Redesigning a nanobody against a Halorussus nuclease family protein

The target, a bifunctional nuclease family protein from Halorussus, possibly a single domain: MDADIDAVRVAMTDDGPVPVIVLAPNDEEGVLPIFIGFEEAVSIARGMEAEDIGRPMTHDLTLDLVEELGGRVTRVVVSALEDNTYIADLHVDTPRGEAVVDARPSDSLALAARTNAPVEVEDDVFESGRRDRDEFDQLQDIKEVVDLEP

The starting nanobody, numbered sequentially along its chain: QVQLVESGGGLVQAGGSLRLSCAASGRTSSIQYMGWFRQAQGKEREFVATIILRSSGTYYTNSVKGRFTISRDDATNTVYLQMNSLKPEDTAIYYCAAVVKFRVDAPDPRLNYDYWGQGTQVTVSS

This is the structural model for those sequences.
């Protein structure tokens, strides 16, 4: 199913803050939360804001290399949950045809945010991991709690 | 592989201040978060504050916001907790803790602190 990166927020737990990507399917109630680290959260949020950071971070360099080699990120699919860890398929159109790369959702979504590539979630992944939107809508946005600049 | 040593605890009057220190040694370049927890007698350990070492982002439990400040000294691999306007309810053993391996792309918000100090007692008298 098609989804948007709704927000990157910070959940406060009994053991401290944990960033979360909130994926919102277009035609479904509920969200898919994906819990990540702060470095990953900052990279995704920078991509969503299209901010000029001066020097490339890893995800900026990754896209520069893909583009210099004639490739284009075409879509990201959150495709499975294995060993309590989400997995994504990163689709890249290349001069030699489509490549599909197994990747972390956090890395793939950082690239999707920068390129506006479509984001998808497999139906069974969404059904098994879906949560109520209300659990996340009141959390602070990552931009309010960390500085996105290097 | 990482060792954490707290210092700076003691007895202080209500309204007073203390500064706790946590010196890290060993494989310190692998540390992602350093934080402070506290445990009062007869209660569960609770989160106090954390600092994200790469971004210097800081977080506090609500009961200490505006009174406590977490900071770091890059030169000495030391994290500090400045505690101002201390109250009797701040009395606890304070533990330094570190996250080295961060779980990413998880379905749940579990944050695991891999390393802990031995703790330092803070007692706030009325």
């Amino acid at each position: 199913m098609d989804a948007d990166i709704d927000a990157v927020r910070v959940a406060m737990t009994d053991d401290g803050p944990v960033p979360v990507i909130v994926l919102a399917p277009n035609d479904e109630e509920g969200v898919l939360p994906i819990f990540i680290g702060f470095e990953e959260a900052v990279s995704i949020a920078r991509g969503m804001e299209a901010e000029d950071i001066g020097r490339p971070m890893t995800h900026d360099l990754t896209l520069d290399l893909v583009e210099e080699l004639g490739g284009r990120v075409t879509r990201v699919v959150v495709s499975a949950l294995e060993d309590n860890t989400y997995i994504a398929d990163l689709h890249v159109d290349t001069p030699r045809g489509e490549a599909v790369v197994d990747a972390r959702p956090s890395d793939s979504l950082a690239l999707a945010a920068r390129t506006n590539a479509p984001v998808e979630v497999e139906d069974d992944v969404f059904e098994s991991g879906r949560r109520d939107r209300d659990e996340f809508d009141q959390l602070q946005d990552i931009k309010e709690v960390v500085d996105l600049e290097p | 592989q990482v060792q954490l040593v707290e210092s700076g605890g003691g007895l202080v009057q209500a309204g007073g201040s203390l500064r706790l220190s946590c010196a890290a040694s060993g494989r310190t370049s692998s540390i992602q978060y350093m934080g402070w927890f506290r445990q009062a007698q007869g209660k569960e350990r609770e989160f106090v504050a954390t600092i994200i070492l790469r971004s210097s982002g800081t977080y506090y439990t609500n009961s200490v916001k505006g009174r406590f400040t977490i900071s770091r000294d890059d030169a000495t691999n030391t994290v500090y907790l400045q505690m101002n306007s201390l109250k009797p309810e701040d009395t606890a053993i304070y533990y330094c803790a570190a996250v080295v391996k961060f779980r990413v792309d998880a379905p749940d918000p579990r944050l695991n602190y891999d390393y802990w100090g031995q703790g330092t007692q803070v007692t706030v008298s009325s």

All structures and binding outcomes here are computer predictions rather than laboratory measurements.

The first design swaps serine 55 to asparagine and tyrosine 59 to arginine in CDR2. Ser55 grazes target Val146, while Tyr59 lies against target Val10, Met12, Pro17 and Val145. The design scores below the start. Asn55 packs on Val146, but Arg59 gives up Val10 and Val145 while hydrogen bonding to target Gln140, probably a poor trade on a nonpolar patch.

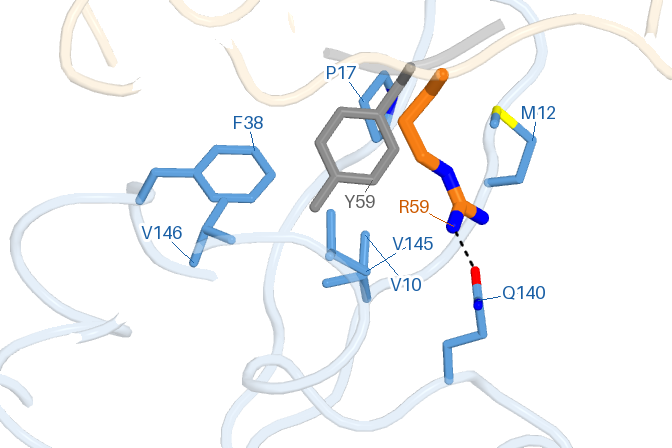
Tyrosine 59 to arginine near target Val10, Met12, Pro17 and Val145, with the old side chain gray, the new one orange and the target blue. In every panel, a dashed line is a polar contact in that particular model; the description keeps to bonds found in a majority of the models.

Next come threonine 50 to lysine and tyrosine 59 to glutamate, replacing CDR2 residues that both touch target Pro17. This pair scores far below the start. No reliable binding pose emerges, plausibly because charges are costly to bury on this hydrophobic surface.

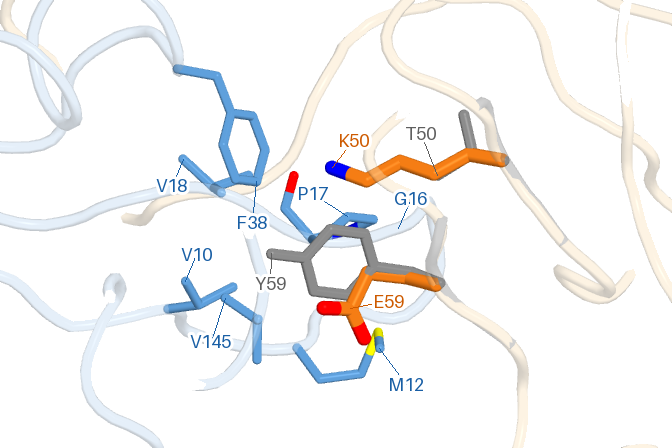
Threonine 50 to lysine and tyrosine 59 to glutamate, overlaid on the earlier pose near target Met12, Pro17 and Val145.

Another design swaps isoleucine 52 to asparagine in CDR2 and arginine 103 to threonine in CDR3. Ile52 rests on target Phe38, and Arg103 hydrogen bonds to the backbone of target Asn84. It scores below the start. Both replacements only brush the target, and binder Asp108 loses its bond to Asn84. Weaker nonpolar cover over Phe38 may be the cost.

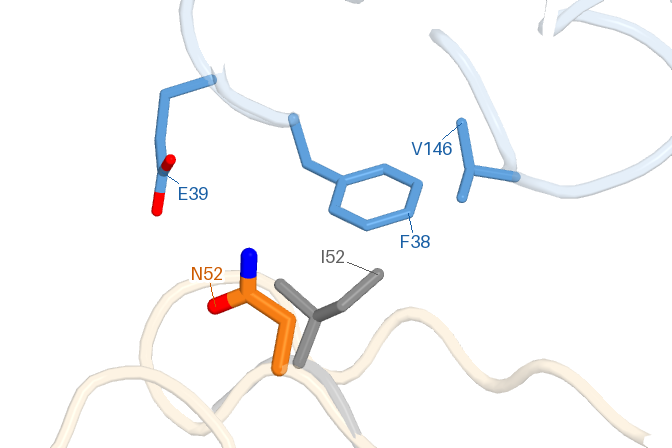
Isoleucine 52 to asparagine beside target Phe38, Glu39 and Val146.

In CDR3, the swaps are aspartate 108 to asparagine and tyrosine 113 to phenylalanine. Asp108 hydrogen bonds to target Asn84, and Tyr113 packs on target Asp15 and bonds to its backbone. The result falls below the start. Both hydrogen bonds disappear, although Phe113 still touches Asp15. The missing tyrosine hydroxyl may matter, but the pair cannot isolate it.

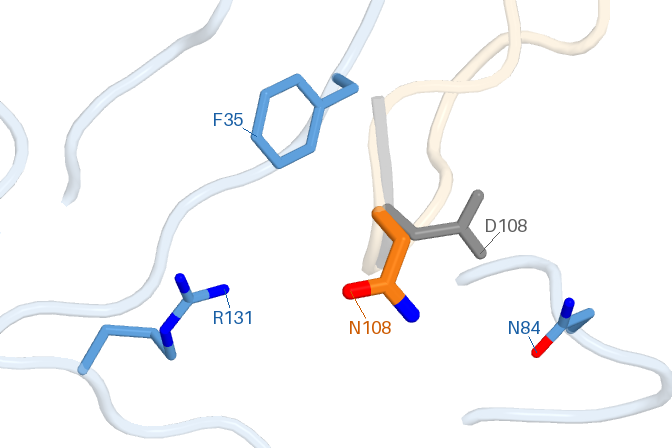
Aspartate 108 to asparagine near target Phe35, Asn84 and Arg131.

Valine 104 to tryptophan is paired with tyrosine 113 to glutamine. Val104 in CDR3 nestles among target Ile36, Glu40 and Arg104, while Tyr113 holds target Asp15. This design scores below the start. Trp104 touches Ile36 and target Gly37 but leaves Glu40 and Arg104, suggesting it is too bulky for valine's niche. Gln113 hardly reaches Asp15.

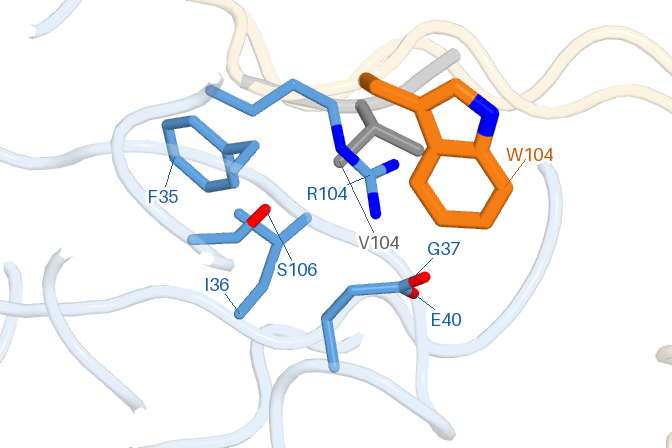
Valine 104 to tryptophan among target Ile36, Gly37, Glu40 and Arg104.

Arginine 103 to serine and aspartate 108 to methionine replace residues that hydrogen bond to target Asn84. The design scores about level with the start, which remains the running best. Ser103 has no stable contact, and Met108 skims target Phe35 and Arg131. Those bonds therefore seem dispensable, pointing to positions 52 and 113 as the likelier causes of the earlier drops.

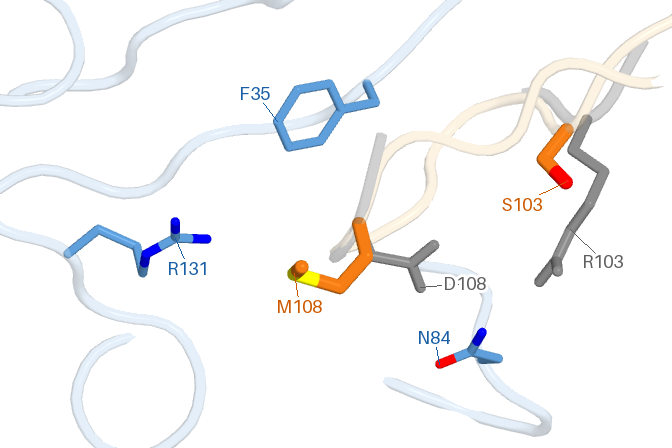
Arginine 103 to serine and aspartate 108 to methionine near target Phe35, Asn84 and Arg131.

The next swaps are tyrosine 59 to tryptophan, on the target patch around Pro17, and tyrosine 113 to arginine, at target Asp15. Together they score below the running best. Trp59 keeps target Pro17 and Val145 but loses Val10 and Met12, so a larger ring need not cover more. Arg113 makes no lasting contact despite the nearby opposite charge.

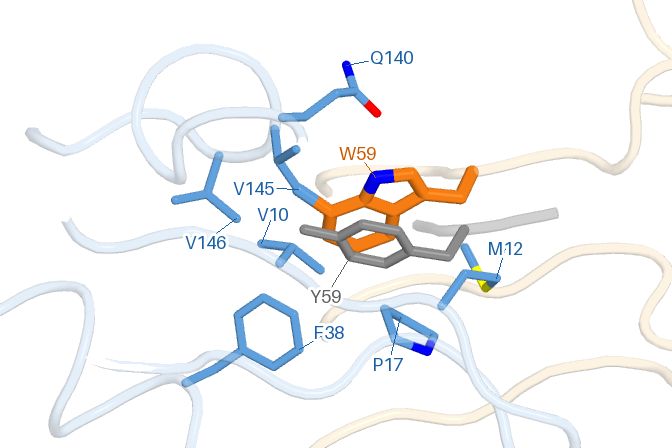
Tyrosine 59 to tryptophan against target Val10, Met12, Pro17 and Val145.

Threonine 50 to valine comes with aspartate 108 to glutamate. Thr50 sits on target Pro17, and Asp108 bonds to target Asn84. This design scores above the start and becomes the running best, carrying both swaps forward. Val50 stays on Pro17, while Glu108 only grazes target Phe35 and Arg131. A methyl in place of threonine's hydroxyl may suit the proline ring, though the contacts show no clear gain.

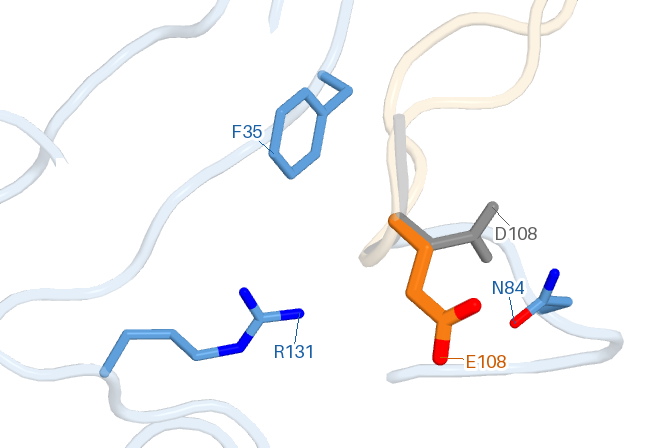
Aspartate 108 to glutamate near target Phe35, Asn84 and Arg131.

Glutamate 108 to leucine accompanies proline 109 to valine. Glu108 is peripheral, whereas Pro109 in CDR3 packs on target Thr13, Val18 and Phe35. The pair lands below the running best. Leu108 brushes Phe35, Val109 loses Thr13, and binder Arg54 loses its salt bridge to target Glu39. Proline may supply both a snug fit and loop rigidity.

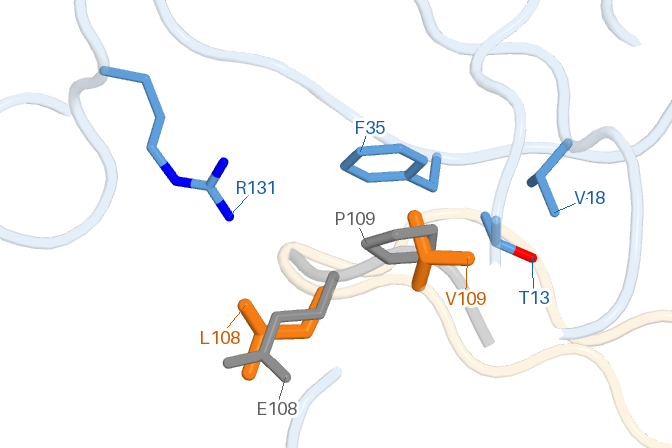
Glutamate 108 to leucine and proline 109 to valine near target Thr13, Val18 and Phe35.

Also in CDR3 are arginine 103 to proline and alanine 106 to arginine. Arg103 now only skims target Phe35 and Asn84, and Ala106 pairs backbone to backbone with Phe35. Scoring above the running best, this design replaces it, and both swaps stay. Arg106 preserves the pairing, packs on Asn84, and hydrogen bonds to its backbone and to target Thr85. Pro103 makes little contact but may stiffen the loop, so either swap could contribute.

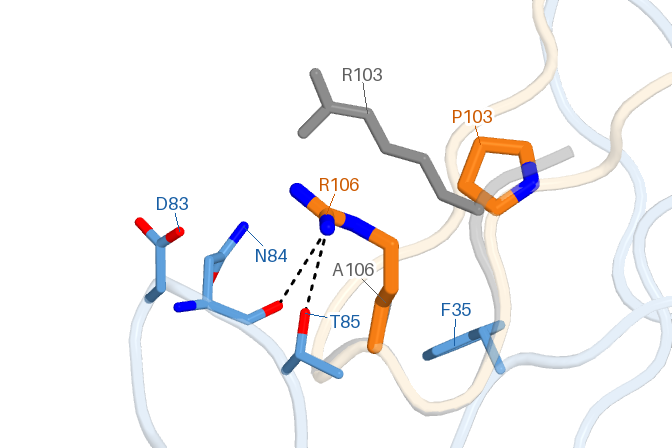
Arginine 103 to proline and alanine 106 to arginine near target Phe35, Asn84 and Thr85.

Tyrosine 59 to serine is tried with valine 104 to tryptophan. Tyr59 covers target Met12, Pro17 and Val145, and Val104 meets target Ile36, Glu40 and Arg104. The outcome is far below the running best. Ser59 scarcely reaches its patch, and Trp104 again leaves Glu40 and Arg104. One side chain appears too small and the other too large.

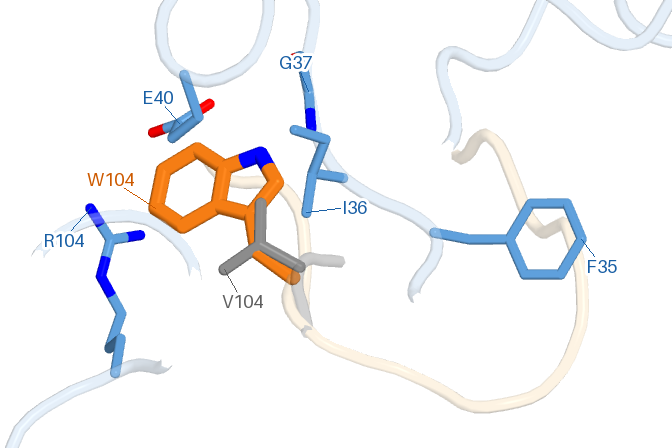
Valine 104 to tryptophan beside target Ile36, Gly37, Glu40 and Arg104.

Aspartate 105 to glutamine joins proline 109 to leucine. Asp105 in CDR3 pairs with the backbones of target Phe35 and Tyr86 and hydrogen bonds to target Ser106, while Pro109 touches target Thr13, Val18 and Phe35. This design scores far below the running best. Both replacements keep those contacts and add others, but binder Val104 loses target Glu40 and Arg104, and binder Arg106 loses target Thr85. Larger side chains may displace the loop, and losing aspartate's charge near Arg104 could also hurt.

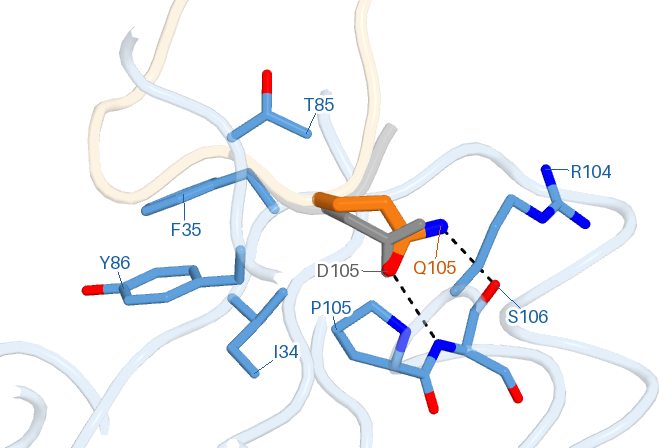
Aspartate 105 to glutamine among target Phe35, Tyr86, Arg104 and Ser106.

The following design swaps proline 109 to aspartate and leucine 111 to histidine. Both original CDR3 residues pack on target Val18, with Leu111 also meeting target Asp15 and Gly16. It comes in far below the running best. The model finds no dependable pose, probably because polar groups replace nonpolar packing and add negative charge near an acidic target loop.

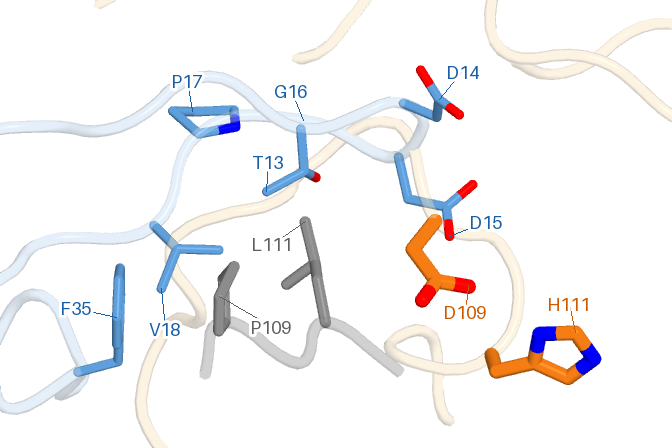
Proline 109 to aspartate and leucine 111 to histidine, overlaid on the earlier pose near target Asp15, Val18 and Phe35.

Tyrosine 33 to leucine in CDR1 goes with proline 107 to glycine in CDR3. Tyr33 touches target Pro17 and Phe38 and bonds to the Pro17 backbone, while Pro107 rests on target Leu81, Asn84 and Tyr86. The design scores above the running best and takes its place with both swaps. Leu33 keeps only Phe38, and Gly107 forms a backbone hydrogen bond with Asn84, plausibly using the amide hydrogen that proline lacks. Binder Phe102 also gains Phe38, binder Ile52 gains target Val146, and binder Asp105 forms a salt bridge with target Arg104. The benefit cannot be assigned to one swap.

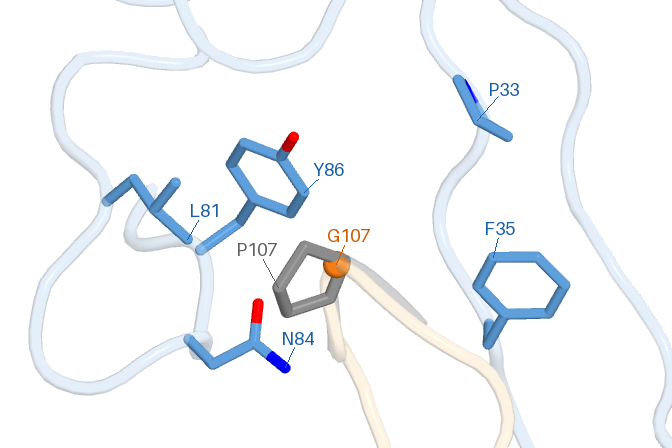
Proline 107 to glycine near target Leu81, Asn84 and Tyr86.

Glycine 107 to leucine is combined with glutamate 108 to tyrosine. Gly107 bonds to the target Asn84 backbone, and Glu108 grazes target Phe35 and Asn84. The design scores about even with the running best, and neither swap is kept. Leu107 retains the bond and packs on target Leu81, Asn84 and Tyr86, while Tyr108 stays peripheral. The backbone at 107 seems to matter more than its side chain.

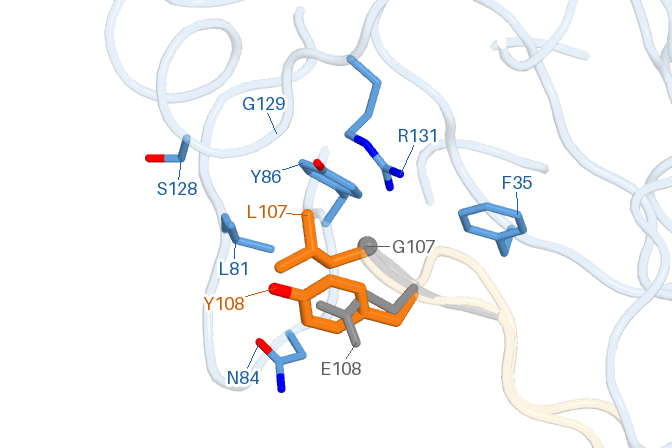
Glycine 107 to leucine and glutamate 108 to tyrosine near target Phe35, Leu81, Asn84 and Tyr86.

The overall best carries Leu33, Val50, Pro103, Arg106, Gly107 and Glu108, and scores far above the start with a confidently predicted interface: QVQLVESGGGLVQAGGSLRLSCAASGRTSSIQLMGWFRQAQGKEREFVAVIILRSSGTYYTNSVKGRFTISRDDATNTVYLQMNSLKPEDTAIYYCAAVVKFPVDRGEPRLNYDYWGQGTQVTVSS

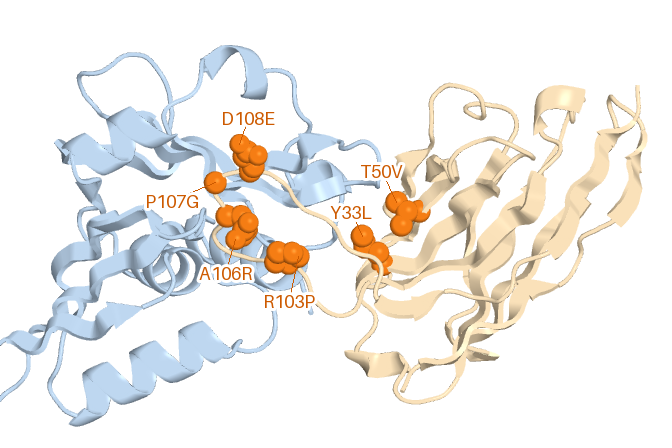
The final complex, with the target pale blue, the nanobody pale orange and the side chains changed from the start as orange spheres.

For this target, the predictions favor a CDR3 that pairs its backbone with target Phe35, Tyr86 and Asn84. That stretch does best with compact Val104, Asp105 engaging target Arg104 and Ser106, Arg106 reaching target Thr85, and a non-proline residue at 107. Binder Phe102, Pro109 and Leu111 supply nonpolar packing around target Val18, and Tyr113 offers a ring and hydroxyl to target Asp15.

Elsewhere, they favor binder Val50 and Tyr59 on the patch around target Pro17, and binder Leu33 and Ile52 against target Phe38. Binder positions 103 and 108 appear tolerant. Since every swap came in a pair, these preferences are inferences, but they argue against charges at 50 or 59, replacing either Tyr59 or Tyr113, extra bulk at 104 or 105, and polar residues at 52, 109 or 111.